# Nanobody variants against a bacterial DUF503 domain-containing protein

Target, a bacterial DUF503 domain-containing protein: MVVGVVVWELHIPGCASLKDKRAVVKSLKDRLHARFNVSAAETAHQDLLQRAELSVAVVATDRRQAQSVLSSADGMVEGRARIIDSYTTFY

Starting nanobody, numbered sequentially along the chain: DVQLVESGGGLVQAGGSLRLSCAASGFTLDDDAMYWGRQAPGKGREWVSFIIAKIGLKAYASSVKGRFTISRDNAKNTLYLQMNNLKPEDTALYYCAKLSPIESGKSLDSWGQGTQVTVSS

Backbone model:
Amino acid sequence: MVVGVVVWELHIPGCASLKDKRAVVKSLKDRLHARFNVSAAETAHQDLLQRAELSVAVVATDRRQAQSVLSSADGMVEGRARIIDSYTTFY
Amino acid sequence: DVQLVESGGGLVQAGGSLRLSCAASGFTLDDDAMYWGRQAPGKGREWVSFIIAKIGLKAYASSVKGRFTISRDNAKNTLYLQMNNLKPEDTALYYCAKLSPIESGKSLDSWGQGTQVTVSS
Repeated sequence: MVVGVVVWELHIPGCASLKDKRAVVKSLKDRLHARFNVSAAETAHQDLLQRAELSVAVVATDRRQAQSVLSSADGMVEGRARIIDSYTTFY
Repeated sequence: DVQLVESGGGLVQAGGSLRLSCAASGFTLDDDAMYWGRQAPGKGREWVSFIIAKIGLKAYASSVKGRFTISRDNAKNTLYLQMNNLKPEDTALYYCAKLSPIESGKSLDSWGQGTQVTVSS
């Protein structure tokens, strides 16, 4: 069993308020939960307007499966926000 | 040397609550990934919950989500599992473990001996 974790630093353009930003982040989390069997949370920058740190964890049978899920999640996030930076850790 | 000592198990009626503790020594909880697993008689090991300390990300197996809560107390270097609304199927040996990143070049996981939880119907 392998745990894969990705941390994304996101730019979310066009938000006029923190309420707007939080709605985008909530939509991303809801989509991640609906599409993948993952745990997701905003883990930093909750009080910044157009910035978010979004983190995802998956439990898989092996590293290859964990990587596959995280790569697919990356594509979904990249389609909805600009990824400034990311790092991935496997356990 | 890394050591993990679980405590807080026991016999409890269905619907009851227990809080498990995992006292850690030889490393600091705020630097590592930690998890709770369990093993029921005659079954394989099952992950229950984990926490990624540096980012505070918590996760739960679907069978315990909404009933169990993982937490930590860094001052006591202790990991906790609060178990509410316990069911007979939660009967198992519960153990904590330290997870090391695979790509660190060090792959040894450390785990405790476990604490028994028995839930009577």

All structures and binding outcomes below came from computational prediction, and none was measured.

## 1. L57S

With L57S in CDR2, the nanobody was predicted to bind much more weakly than the starting design, which remained the template. The leucine had rested against target strand residues S55 and A57. The serine variant could not be placed reliably on the target, so lost nonpolar bulk was only a plausible explanation.

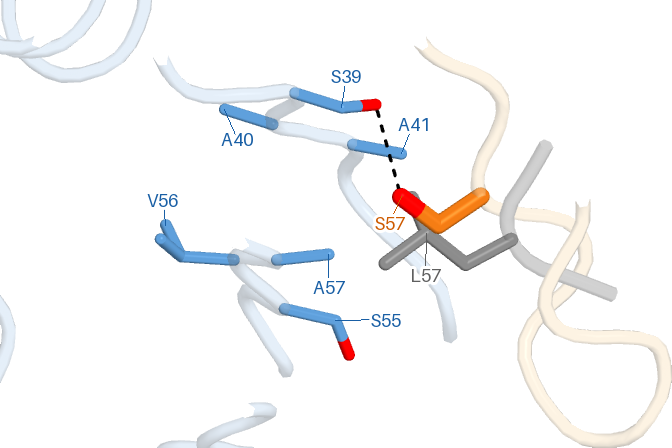
L57S, with the old side chain in gray, the new one in orange, and target residues including S55, V56 and A57 in blue. Throughout, dashed lines are the polar contacts of just the one model drawn; only those that persist from model to model count as bonds in the text.

## 2. K58F

Predicted binding was weaker after the CDR2 replacement K58F, and the template was kept. Lysine and phenylalanine each only grazed target S39, so the contacts did not explain the loss.

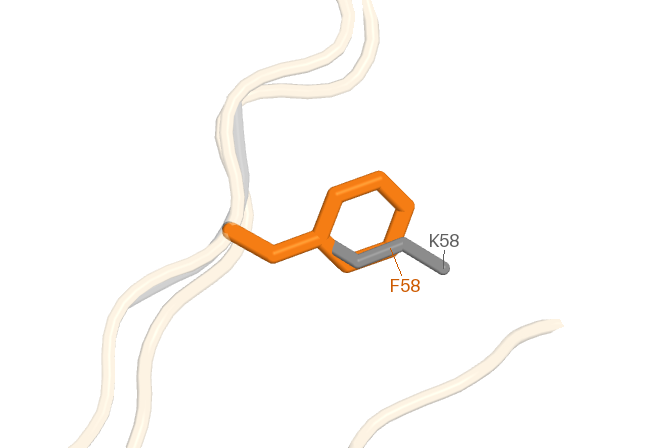
K58F, with no target residue near enough to be drawn.

## 3. P101M

P101M in CDR3 was predicted to be neutral and was not adopted. Methionine lay against target T89 and Y91 just as proline had, and its longer, more flexible side chain found no new partner.

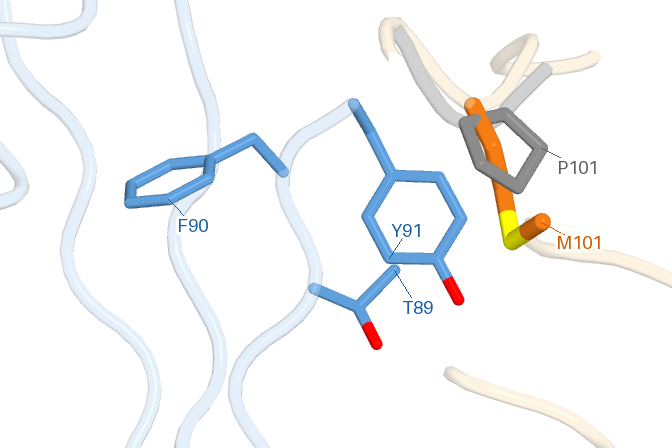
P101M beside target T89, F90 and Y91.

## 4. A33M

The CDR1 variant A33M was predicted to bind much more tightly and became the template. Alanine had reached only target Y91, whereas methionine also extended to target V3. Elsewhere, binder L57 gained contact with target V56, and binder L99 lost contact with target Y91. The longer nonpolar side chain probably filled space over the target's strands that alanine had left empty.

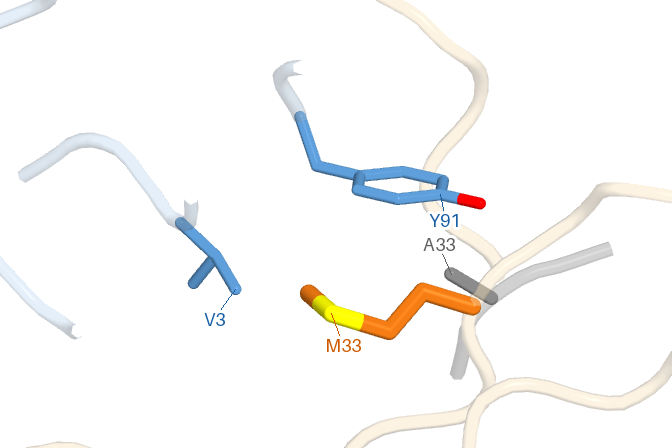
A33M with target V3 and Y91.

## 5. K106V

K106V in CDR3 was predicted to be deleterious relative to the A33M template and was dropped. Lysine had made glancing contact with target Y91, while valine had no consistent partner on the target. So marginal a contact offered little explanation for the outcome.

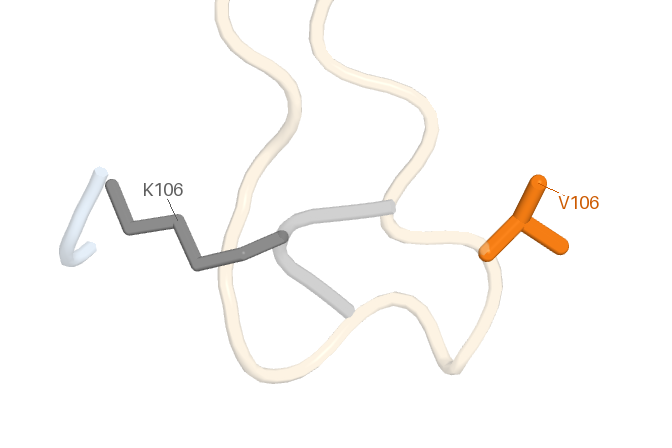
K106V, with the old binder superposed on the new pose and no target residue close enough to show.

## 6. E103D

Predicted binding was essentially unchanged by E103D in CDR3, and glutamate was retained. In this template the glutamate only brushed target F90, whereas aspartate formed a salt bridge with R63 on a target helix. Glutamate had made that bridge in the starting design, suggesting that either acid could reach the arginine and that the pairing added little.

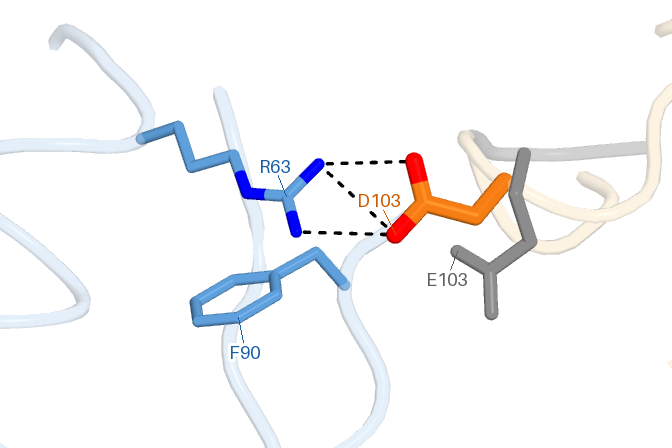
E103D near target R63 and F90.

## 7. D31W

D31W in CDR1 was predicted to be beneficial and joined A33M in the template. Aspartate had made no lasting contact with the target. Tryptophan lay across target V7, Y87 and T89, and a backbone hydrogen bond linked the position to target Y91. Covering this strand surface with a broad ring apparently outweighed the contacts lost between binder P101 and target T89, and between binder I102 and target V2.

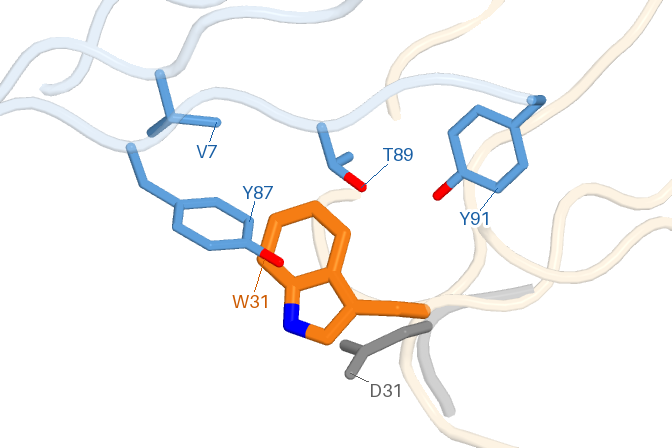
D31W with target V7, Y87, T89 and Y91.

## 8. M33W

Predicted binding was much weaker with M33W in CDR1, so the template kept methionine. That residue had fitted against target V3 and Y91, but the tryptophan variant gave no dependable model of the complex. Together with the alanine result, this suggested a space that suited a flexible chain but could not take a bulky, rigid ring.

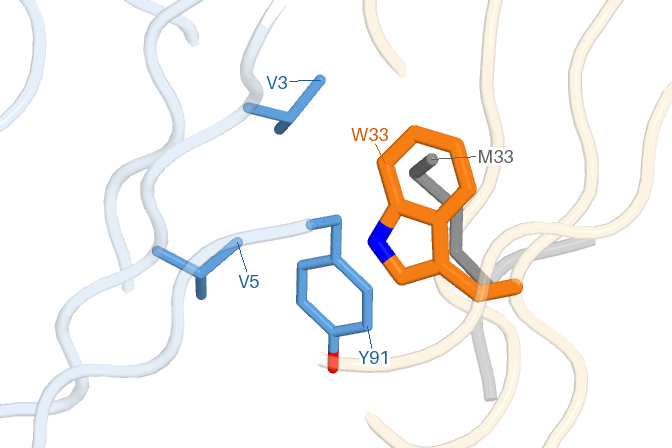
M33W near target V3, V5 and Y91.

## 9. W31E

The CDR1 variant W31E was predicted to bind more weakly and was set aside. Glutamate gave up the contacts with target V7, Y87 and T89 and the backbone hydrogen bond to target Y91. Binder P101 and I102 regained target T89 and V2, respectively, without making up the difference. Like the original aspartate, this acid seemed poorly matched to a largely nonpolar patch.

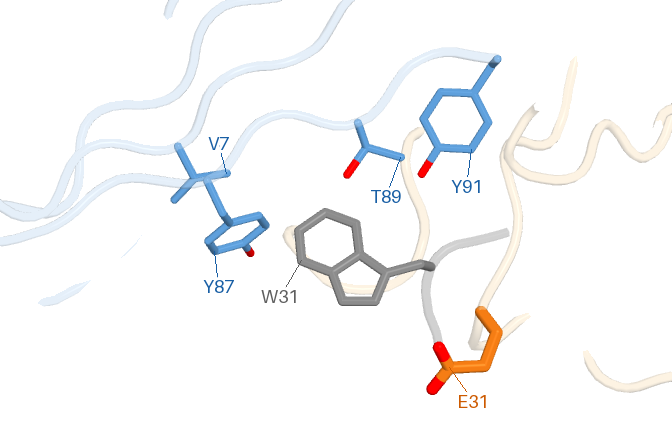
W31E beside target V7, Y87, T89 and Y91.

## 10. I102Q

I102Q in CDR3 was predicted to be neutral, leaving the template as it was. Glutamine preserved the contacts with target F90 and Y91 and the backbone-to-backbone hydrogen bond with F90, and it added a hydrogen bond to target R63. The position may have tolerated the change because main-chain pairing does not require a particular side chain.

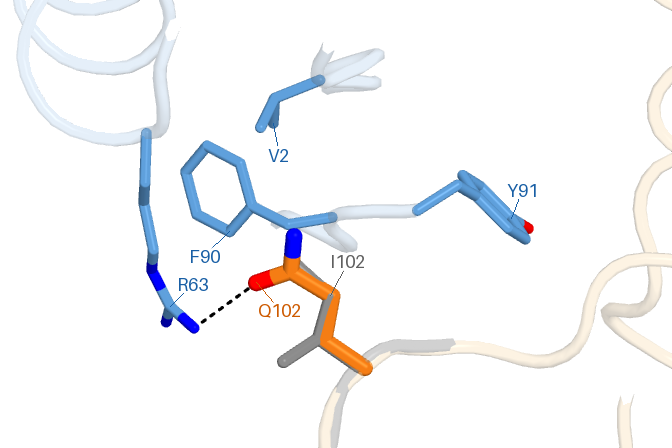
I102Q with target V2, R63, F90 and Y91.

## 11. W31Y

Predicted binding was weaker with W31Y in CDR1, and tryptophan stayed. Tyrosine kept the backbone hydrogen bond to target Y91 but lost the packing against target V7, Y87 and T89, although binder P101 recovered its contact with T89. Aromatic character alone appeared insufficient, and the larger indole was probably needed to span the patch.

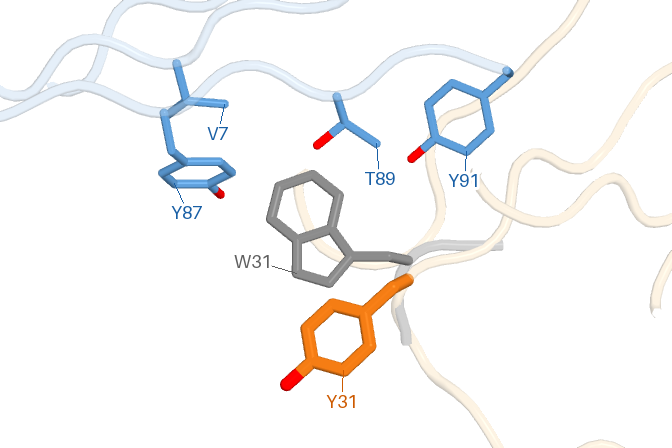
W31Y near target V7, Y87, T89 and Y91.

## 12. I55L

The CDR2 replacement I55L was predicted to be deleterious and was not carried forward. In the template, isoleucine touched target V7 and T43, while leucine reached only V7. Because the side chains are nonpolar isomers, the position of the branch probably decided the fit.

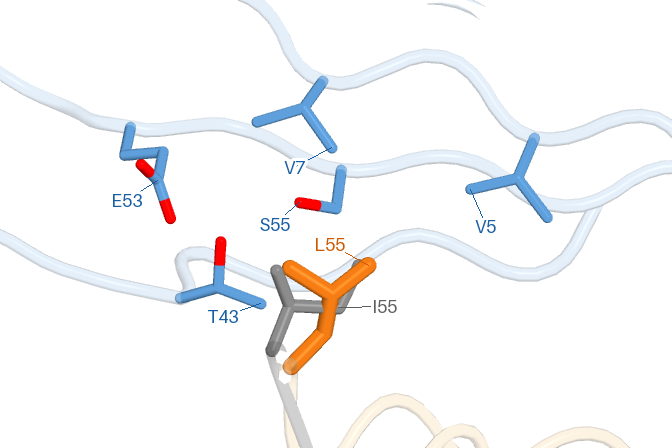
I55L among target residues including V5, V7 and T43.

## 13. F50Y

With F50Y in CDR2, the nanobody was predicted to bind much more weakly, and the template was unchanged. Both rings sat against target V3, A57 and V59, so the contacts alone did not account for the drop. One possibility was that the added hydroxyl lost its surrounding water in this nonpolar patch without gaining a hydrogen-bond partner.

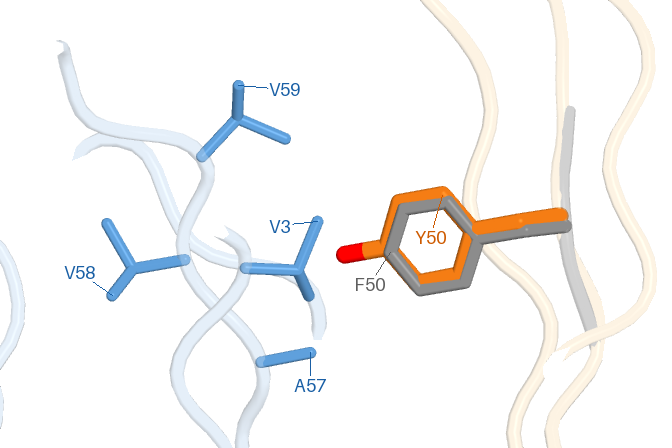
F50Y with target V3, A57, V58 and V59.

## 14. I55Q

I55Q in CDR2 was predicted to be strongly deleterious and was discarded. Glutamine still met target V7 and T43 and added a hydrogen bond to target Y87. Target T89 lost contact with binder W31 and gained it with binder P101, while binder L57 picked up target A40. The new hydrogen bond may not have repaid the cost of placing an amide beside valine and disturbing the tryptophan's packing.

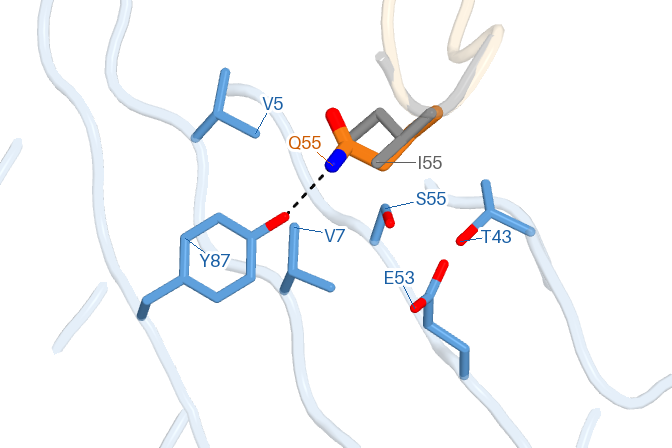
I55Q among target residues including V7, T43 and Y87.

## 15. A59S

Predicted binding stayed about the same with A59S in CDR2, and alanine was kept. Serine turned a faint contact with target S39 into a hydrogen bond. Such a bond often just replaces one made with water, which could explain the lack of benefit.

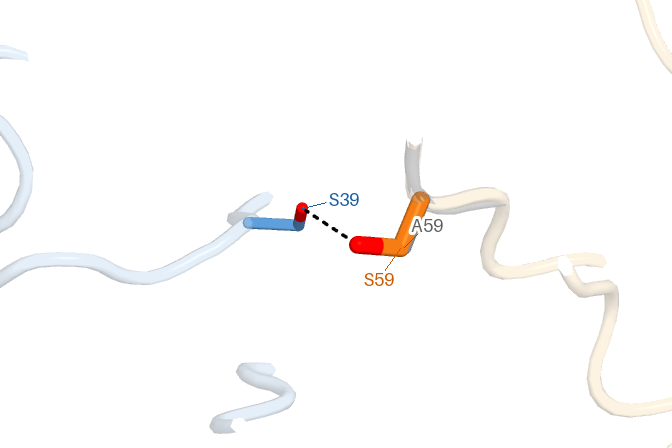
A59S beside target S39.

## 16. F50L

The CDR2 variant F50L was predicted to bind more weakly and did not replace the template. Leucine held on to target V3 but no longer reached target A57 or V59. Binder W31 also lost target T89, and binder I55 lost target V7. Leucine seemed too small for the patch, though it was less costly than tyrosine, consistent with a site that favored a fully nonpolar ring.

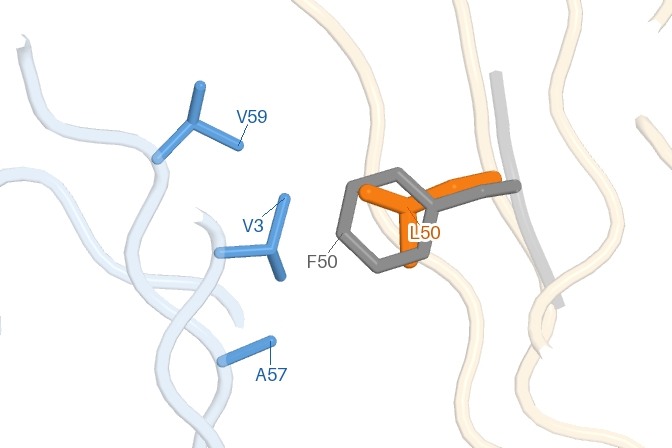
F50L near target V3, A57 and V59.

## 17. L57N

Predicted binding was much weaker after L57N in CDR2, so leucine remained. Its packing along target S55, V56 and A57 gave way to a hydrogen bond from asparagine to S55, and binder K58 gained a backbone hydrogen bond to target S39. These polar links apparently could not substitute for nonpolar coverage of the strand.

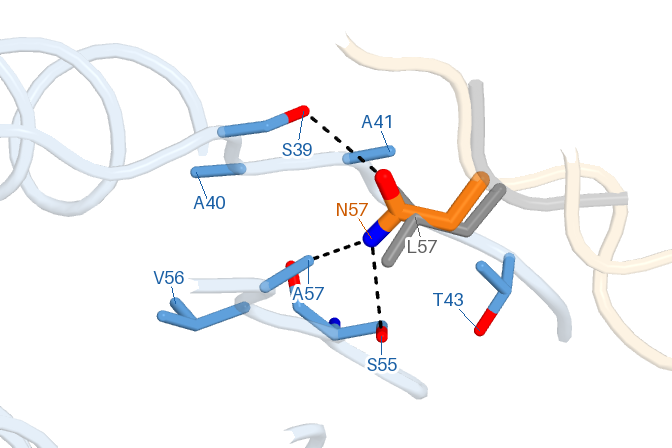
L57N among target residues including S39, S55, V56 and A57.

## 18. L57S

L57S in CDR2, now made on the template carrying A33M and D31W, was predicted to be strongly deleterious and was rejected. Serine only skimmed target S39 and A57, where leucine had covered target S55, V56 and A57. Binder K58 gained a backbone hydrogen bond to target S39, and binder I55 lost target T43. The result matched the earlier serine and asparagine variants, pointing to a need for hydrophobic bulk here.

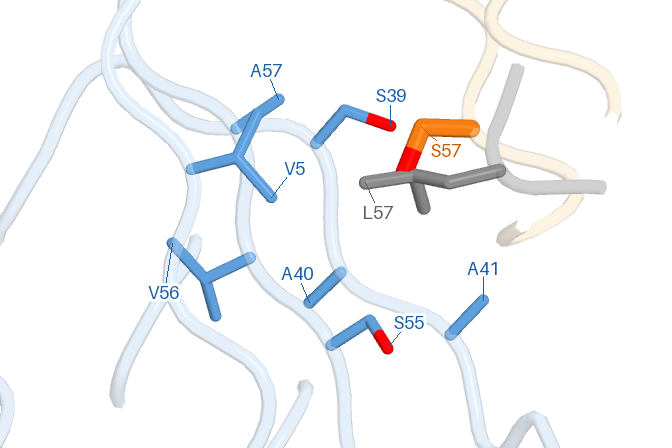
L57S with target residues including S39, S55, V56 and A57.

## Final design

The best design overall carried A33M and D31W, both in CDR1. It was predicted to bind much more tightly than the starting nanobody, and its interface was modelled with confidence.

Final sequence: DVQLVESGGGLVQAGGSLRLSCAASGFTLDWDMMYWGRQAPGKGREWVSFIIAKIGLKAYASSVKGRFTISRDNAKNTLYLQMNNLKPEDTALYYCAKLSPIESGKSLDSWGQGTQVTVSS

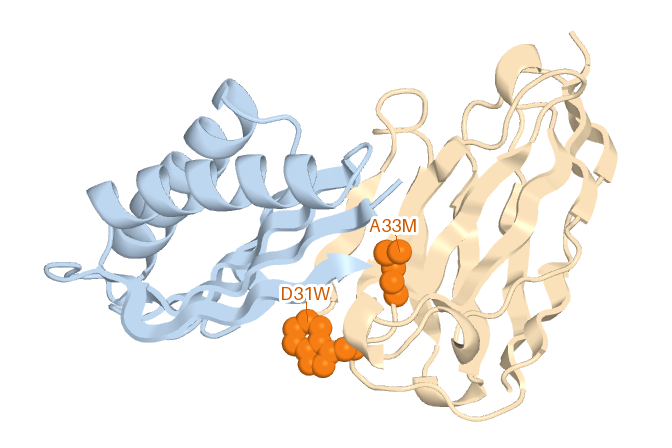
The whole final complex, with the target in pale blue, the binder in pale orange, and the side chains from D31W and A33M as orange spheres.

## What this target wants from a binder

The predictions favored close-fitting, hydrophobic coverage of the target's strands. In CDR1, that meant tryptophan at 31 across target V7, Y87 and T89, and a flexible methionine at 33 against target V3 and Y91. In CDR2, it meant phenylalanine at 50 over target V3, A57 and V59, β-branched isoleucine at 55 against target V7 and T43, and leucine at 57 along target S55 to A57.

Binder Y35 and W47 at target M1, and binder I52 at target V5 and Y91, also belonged to the final interface but were never varied. CDR3 paired its backbone with target F90 through position 102 and tolerated the replacements tried at 101, 102 and 103.

The predictions disfavored polar groups at binder positions 50, 55 and 57, even a single added hydroxyl at 50. They also disfavored leucine at 50 or 55, an acid or tyrosine at 31, and alanine or tryptophan at 33. K58F and K106V were unfavorable too, so added hydrophobicity was no general remedy. New hydrogen bonds or salt bridges alone brought no predicted gain, whereas both beneficial replacements extended nonpolar contact over the strands.